# Antibody Fv variants against UPF0235 protein EUA63_04490

The target is UPF0235 protein EUA63_04490 from Candidatus Saccharibacteria.

Target sequence: MKISVHLKPNSRHREEVVVGDDGVLTVYIKAPAIEGRANAAAVKLLAKHFGVAPSKVKLVRGTSSKYKLFDIDRSD

Starting Fv, numbered sequentially along each chain: VH: QVQLVQSGAEVKKPGASVKVSCKASGYTEDSAIFHWVRQAPGQGLEWMGRIDESSGDTKYAPRLQDRVTMTRDTSTSTVYMELSSLRSEDTAVYYCARNEFIGNLYWGQGTTVTVSS VL: DVVMTQSPLSLPVTLGQPASISCKSSQSVVDYYGDNKLNWFQQRPGQSPRRLIYEASTRASGVPDRFSGSGSGTDFTLKISRVEAEDVGVYYCMQTLQSPLTFGQGTRLEIK

Co-folded model of the target and the binder:
Amino acid sequence: MKISVHLKPNSRHREEVVVGDDGVLTVYIKAPAIEGRANAAAVKLLAKHFGVAPSKVKLVRGTSSKYKLFDIDRSD
Amino acid sequence: QVQLVQSGAEVKKPGASVKVSCKASGYTEDSAIFHWVRQAPGQGLEWMGRIDESSGDTKYAPRLQDRVTMTRDTSTSTVYMELSSLRSEDTAVYYCARNEFIGNLYWGQGTTVTVSS
Amino acid sequence: DVVMTQSPLSLPVTLGQPASISCKSSQSVVDYYGDNKLNWFQQRPGQSPRRLIYEASTRASGVPDRFSGSGSGTDFTLKISRVEAEDVGVYYCMQTLQSPLTFGQGTRLEIK
């Protein structure tokens, strides 16, 4: 299952995954938008949100710092 | 390059149902949020609801929730909006809009639904 | 429901002059994280809408820089620095903070 997320780095609040009323999934992380750190934190949060192991969550494409495409393997 | 093509115009009697389709092509994302928005003649825009194409999850405007159903067919990249118990005030152009991964929002051409006795 | 109120509802403008459209929400459209869930759309005569601005001030792809958005909380403004003939149409604000997602009434921009 491939999903688009709005990635928000440098959050002053807890790290979390929020589904908005418009259906947009937003991932808040405290880490800065420095290569790899933001993506790794997002993988952990998405894995927890979907109830899968972190190895089942893969970054497929990031066309901007704000929007990322992740593949969530829920076949197990 | 992204195109949304909606089904053709419909003429319905009060109390009937209508099902409008919206087929997406030329997109780069497997998953998107589709919104349905309608516009009565000479009026503004009204949000009807949205569907997550991948999960099938929906949220409807409370004013319509008893009469609207949104579904999808992932094999054809098509979403559907069905409105039941039609009334004359449901006469409108019905738009689908696809929210793409990179923040782009694409709109279908609109489907005119006319409800008259 | 969050009520979105636009003013003016009709806006005759001379070509090349600036235009300004106000949108006010009945309650804050800022989320917990400080993001303004406010969009602006343009609908040209006989066409489907297109998004101009999201998150109050960010231009969508392909939108000319003569369009700008500002404001926060409950008070928002769309500005066109120099109106061109192609800008004729109806402009809508929309909040996406909470369901139902709601539009303003629309502002019809015309060349006088």

All structures and effects described here come from computer prediction of the interface, not from measurement.

1. Heavy-chain D52→I is predicted to boost binding over the starting Fv, and this design becomes the current lead. The aspartate in CDR-H2 has no stable partner, whereas isoleucine rests against target G23. A glycine leaves its backbone exposed, which may suit a nonpolar neighbour better than a charged one. Heavy-chain I33 also reaches target V24, and light-chain E55 gains a salt bridge to target K66.

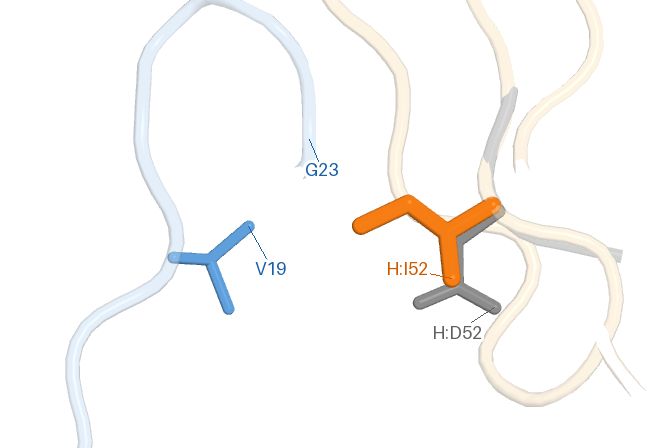
Heavy-chain D52→I beside target V19 and G23, with the old side chain gray, the new one orange and target residues blue. Dashes in these pictures mark polar contacts in a single prediction; the description keeps to bonds found in a majority of the models.

2. Heavy-chain D30→E + light-chain Y33→I leaves predicted binding unchanged, so the current lead stays. The glutamate forms a salt bridge with target K2, replacing hydrogen bonds to that residue's backbone and contact with target M1. The isoleucine still lies against target K8 and Y28 and adds H6, but cannot keep the tyrosine's hydrogen bond to Y28. These exchanges may roughly cancel.

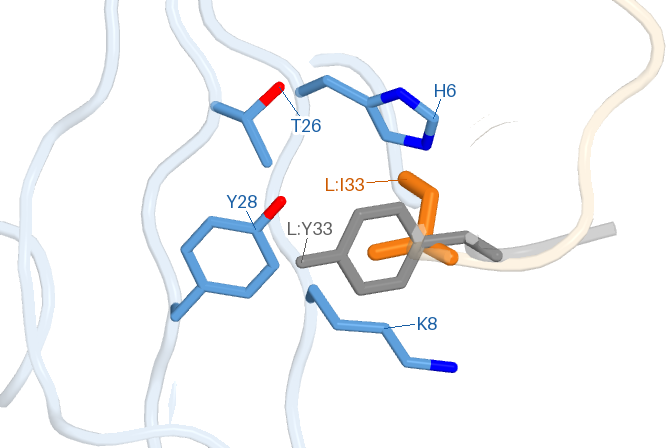
Light-chain Y33→I with target H6, K8, T26 and Y28.

3. Light-chain S99→K + L101→V gives a predicted loss and is set aside. In CDR-L3, the serine hydrogen-bonds through its backbone to target D21 while the leucine sits against target D22. Lysine only grazes D21, and the shorter valine loses contact. The binder shifts and its heavy-chain contacts with this acidic loop rearrange, suggesting that fit matters more here than extra positive charge.

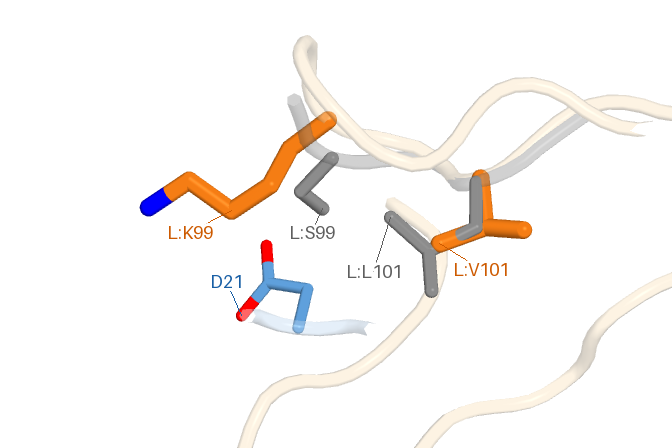
Light-chain S99→K + L101→V near target D21.

4. Heavy-chain S31→Y + light-chain K37→R brings a predicted gain, and both substitutions enter the current lead. The CDR-H1 serine touches only target M1. Tyrosine instead lies against the hydrophobic target strand residues I3 and L25, with hydrogen bonds to the backbone of target K2 and G23. Arginine preserves the lysine's salt bridge to target D22, so the tyrosine seems the likelier contributor, although neither is tested alone.

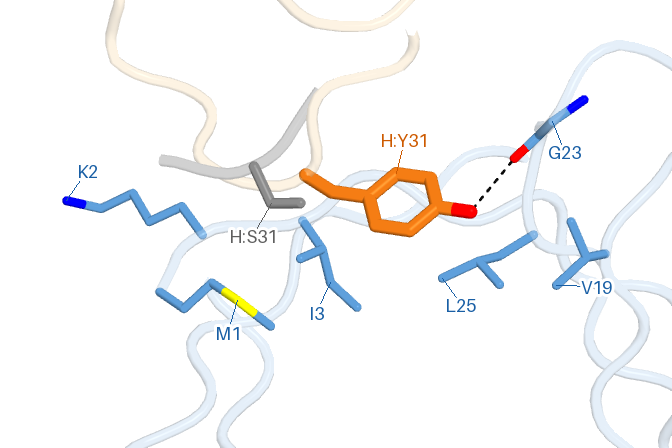
Heavy-chain S31→Y among target M1, K2, I3, G23 and L25.

5. With heavy-chain G103→M + light-chain Y33→D, predicted binding is improved, and the pair is carried forward. Neither glycine nor methionine holds a steady target contact in this comparison. The aspartate gives up target Y28 but keeps K8 and the hydrogen bond to S11. Negative charge may suit this basic stretch, though new contacts elsewhere, including light-chain Y32 with target H13 and light-chain Y54 with target Y67, could also contribute.

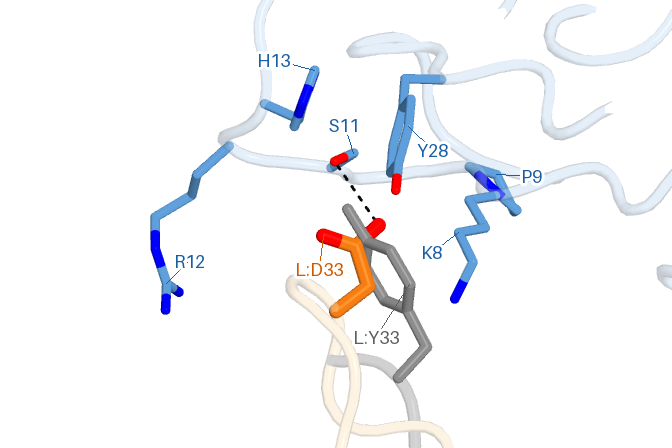
Light-chain Y33→D with target K8, S11, R12, H13 and Y28.

6. Light-chain T96→I + L97→V makes no appreciable difference to predicted binding and is not kept. Isoleucine has less contact with target D22 than threonine does, and valine loses the leucine's marginal touch on target D21. These CDR-L3 contacts appear to contribute little.

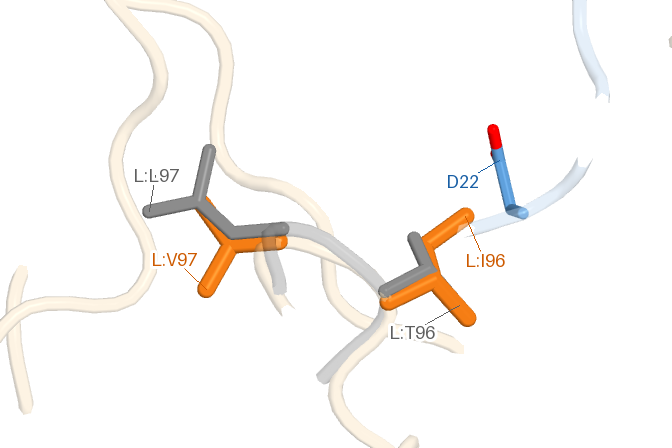
Light-chain T96→I + L97→V beside target D22.

7. Heavy-chain Y31→V + light-chain D35→S is predicted to diminish binding sharply, and the current lead stands. Valine reaches only target M1, giving up the tyrosine's hydrogen bonds and its packing against target I3 and L25. Serine forfeits the aspartate's salt bridges to target K8 and K66 and its hydrogen bond to H6. Hydrophobic and charged contacts disappear together, so their shares of the loss cannot be separated.

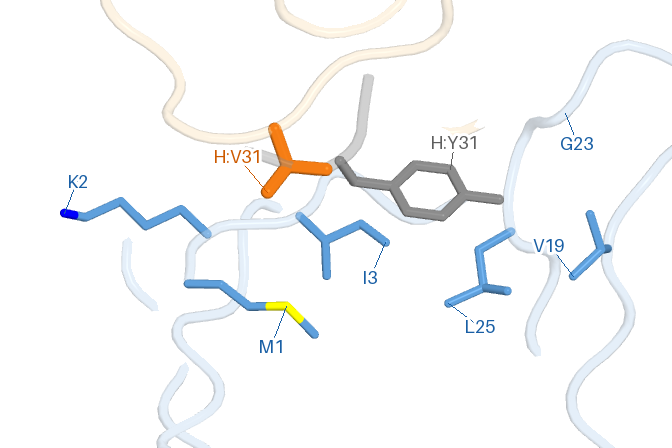
Heavy-chain Y31→V among target M1, K2, I3, G23 and L25.

8. Heavy-chain I33→L + light-chain D33→L reduces predicted binding and is dropped. The heavy-chain leucine retains target G23 and V24 and adds D22. The light-chain leucine stays against target K8 but loses the hydrogen bond to S11. A hydrophobic group at that polar site may be costly, but isoleucine is tolerated there in design 2, so the altered heavy-chain shape could also be responsible.

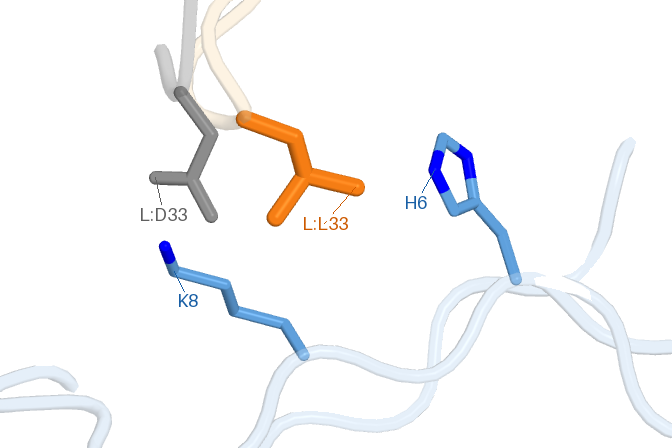
Light-chain D33→L near target H6 and K8.

9. Heavy-chain F101→Y + light-chain R37→K is predicted to be neutral, leaving the current lead in place. Either aromatic ring in CDR-H3 lies against target L69, and the added hydroxyl finds no partner. Lysine only brushes target H6 and D22, so the arginine's salt bridge to D22 appears dispensable in this setting.

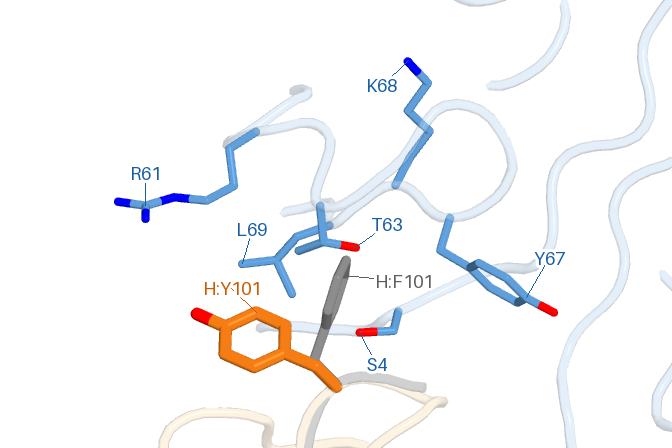
Heavy-chain F101→Y with target S4, R61, Y67, K68 and L69.

10. After heavy-chain F101→Q, predicted binding is unchanged, and phenylalanine is retained. Glutamine trades the ring's contact with target L69 for a hydrogen bond to target R61. With hydrophobic and polar partners both in reach, this position seems able to use either chemistry.

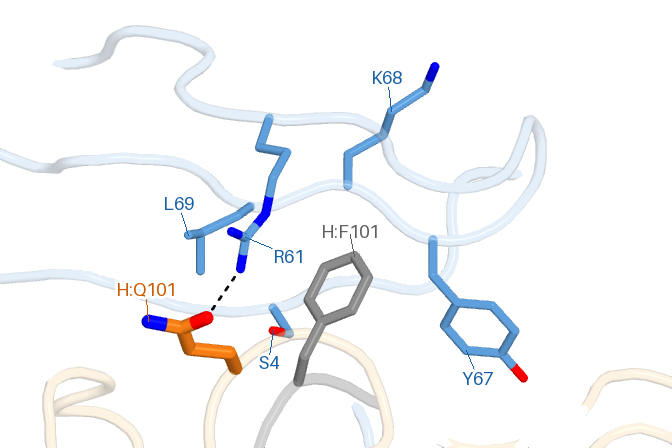
Heavy-chain F101→Q with target S4, R61, Y67, K68 and L69.

11. Heavy-chain D30→F + light-chain D33→G yields neither a predicted gain nor a loss and is not adopted. Phenylalanine leans on target K2 without the aspartate's hydrogen bonds, while heavy-chain E29 leaves target I3 and S4 to bond with the K2 backbone. Glycine loses target S11 and most contact with K8. Unless the rearrangement compensates, light-chain D33 is less important than its contacts suggest.

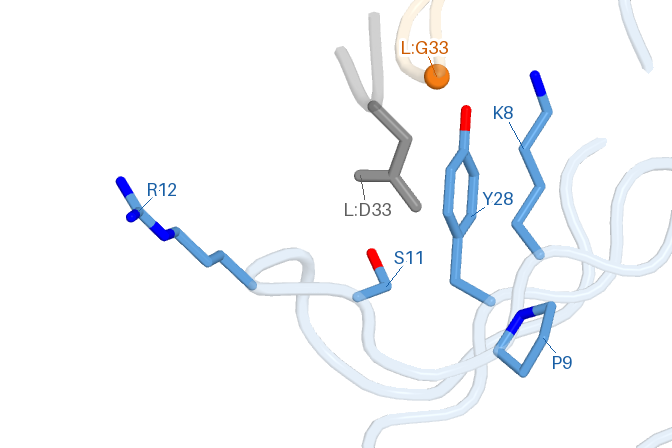
Light-chain D33→G with target K8, P9, S11, R12 and Y28.

12. Heavy-chain I102→L has about the same predicted binding as the current lead, which stays. Isoleucine touches target S4, V5, H6, V24 and Y67, whereas leucine meets only target T63. The contacts do not explain why so large a change costs so little.

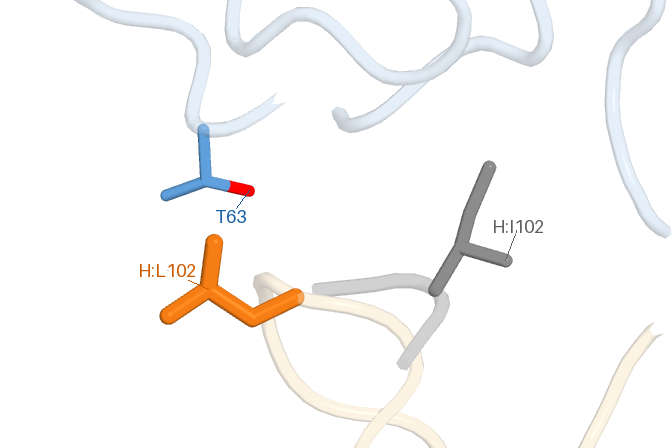
Heavy-chain I102→L near target T63.

13. Heavy-chain Y31→F + light-chain Y32→H results in a predicted loss, so both tyrosines remain. Phenylalanine preserves the contacts with target K2, I3 and L25 but lacks the hydroxyl to bond with the G23 backbone. Histidine keeps target H13 and loses R12, and light-chain Y54 parts from target Y67. The missing hydrogen bond is a plausible cause, as is the reduced light-chain packing.

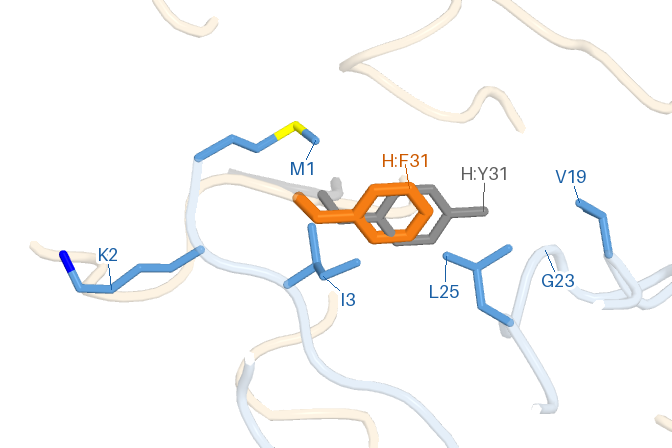
Heavy-chain Y31→F among target M1, K2, I3, G23 and L25.

14. Light-chain Y54→F + S99→R holds predicted binding level and is not carried forward. The framework ring still meets target Y67, and arginine keeps the serine's backbone hydrogen bond to target D21. Heavy-chain K59 loses its salt bridge to that aspartate without evident cost. Since arginine is tolerated, positive charge at light-chain position 99 is unlikely to explain design 3 by itself.

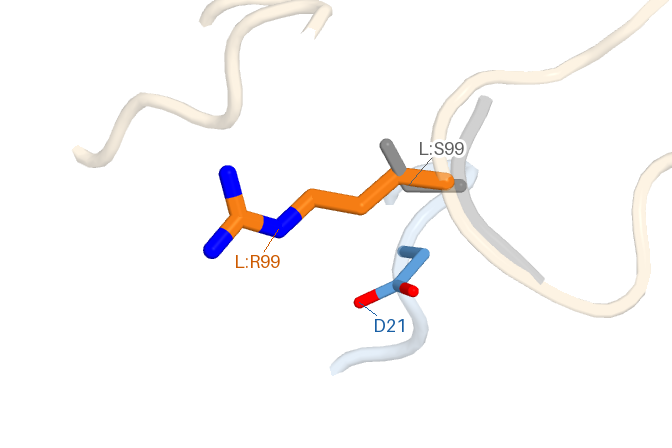
Light-chain S99→R beside target D21.

15. Heavy-chain S54→Y + I102→P is predicted to boost binding and becomes the current lead. Where serine scarcely reaches target M1, tyrosine spreads across target M1, F50 and R74 and hydrogen-bonds to R74. Proline gives up all the isoleucine's steady contacts, which design 12 suggests are expendable. The new aromatic patch probably helps, though proline may also contribute by restraining CDR-H3.

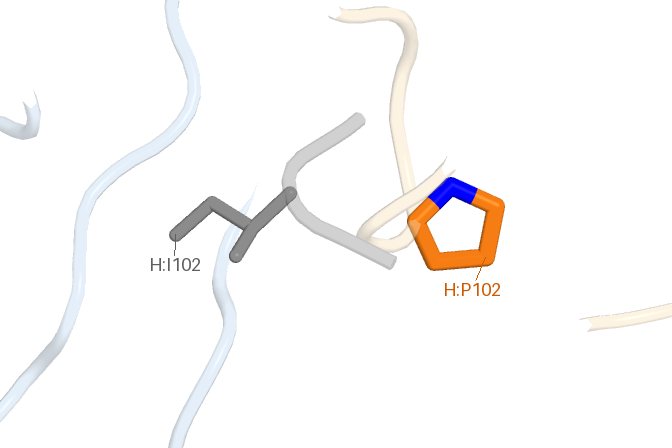
Heavy-chain I102→P, with no target residue close enough to be drawn.

16. With heavy-chain I52→S + F101→W, predicted binding is reduced, and neither substitution is kept. Serine loses the contact with target G23. Tryptophan retains most of the phenylalanine's partners and bonds to the backbone of target Y67, but heavy-chain Y31 loses target I3 and its hydrogen bond to G23. Design 1 points to removal of the isoleucine as a cause, though the bulkier ring may also disturb the fit.

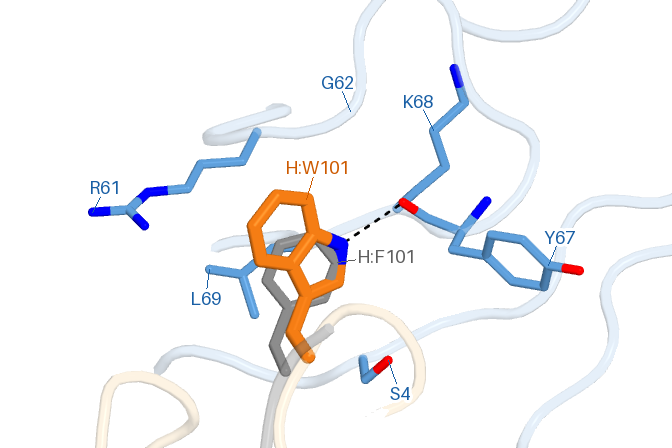
Heavy-chain F101→W with target S4, R61, Y67, K68 and L69.

Design 15 is the best overall, with a confidently modelled interface and a large predicted gain over the starting Fv. It carries heavy-chain S31→Y + D52→I + S54→Y + I102→P + G103→M and light-chain Y33→D + K37→R.

Its sequence: VH: QVQLVQSGAEVKKPGASVKVSCKASGYTEDYAIFHWVRQAPGQGLEWMGRIIEYSGDTKYAPRLQDRVTMTRDTSTSTVYMELSSLRSEDTAVYYCARNEFPMNLYWGQGTTVTVSS VL: DVVMTQSPLSLPVTLGQPASISCKSSQSVVDYDGDNRLNWFQQRPGQSPRRLIYEASTRASGVPDRFSGSGSGTDFTLKISRVEAEDVGVYYCMQTLQSPLTFGQGTRLEIK

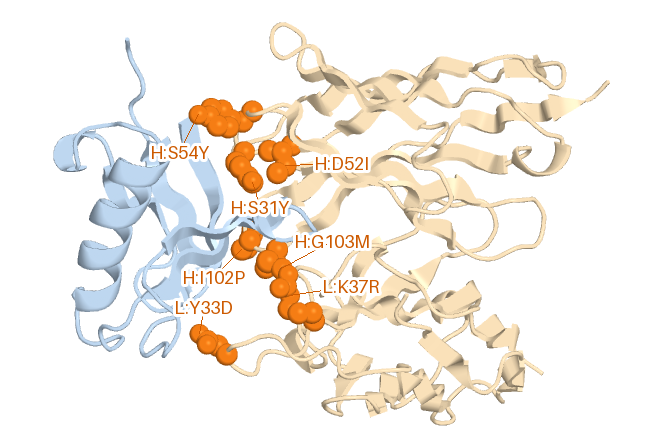
The whole final complex, with the target pale blue, the binder pale orange and side chains that differ from the start as orange spheres.

The predictions favor a heavy chain that covers the target's first strand and its G20–G23 loop with nonpolar and aromatic side chains. Heavy-chain I52 against target G23 is the only gain isolated by a single substitution. Paired substitutions support tyrosine at heavy-chain position 31, against target I3 and L25, and at heavy-chain position 54, against target M1, F50 and R74. Each combines ring packing with hydrogen bonding.

On the light chain, also on paired evidence, the predictions favor an acid at position 35 for target K8 and K66, tyrosine at 32 for target R12 and H13, and leucine at 101 for target D22. There is more freedom at heavy-chain positions 30 and 102, and heavy-chain 101 accepts phenylalanine, tyrosine or glutamine. Light-chain 33 accommodates aspartate or glycine.

The models argue most strongly against shrinking heavy-chain Y31 while neutralizing light-chain D35. They also disfavor the combinations that shorten heavy-chain I52 or light-chain L101, remove the hydroxyl of heavy-chain Y31, or put leucine at position 33 of both chains.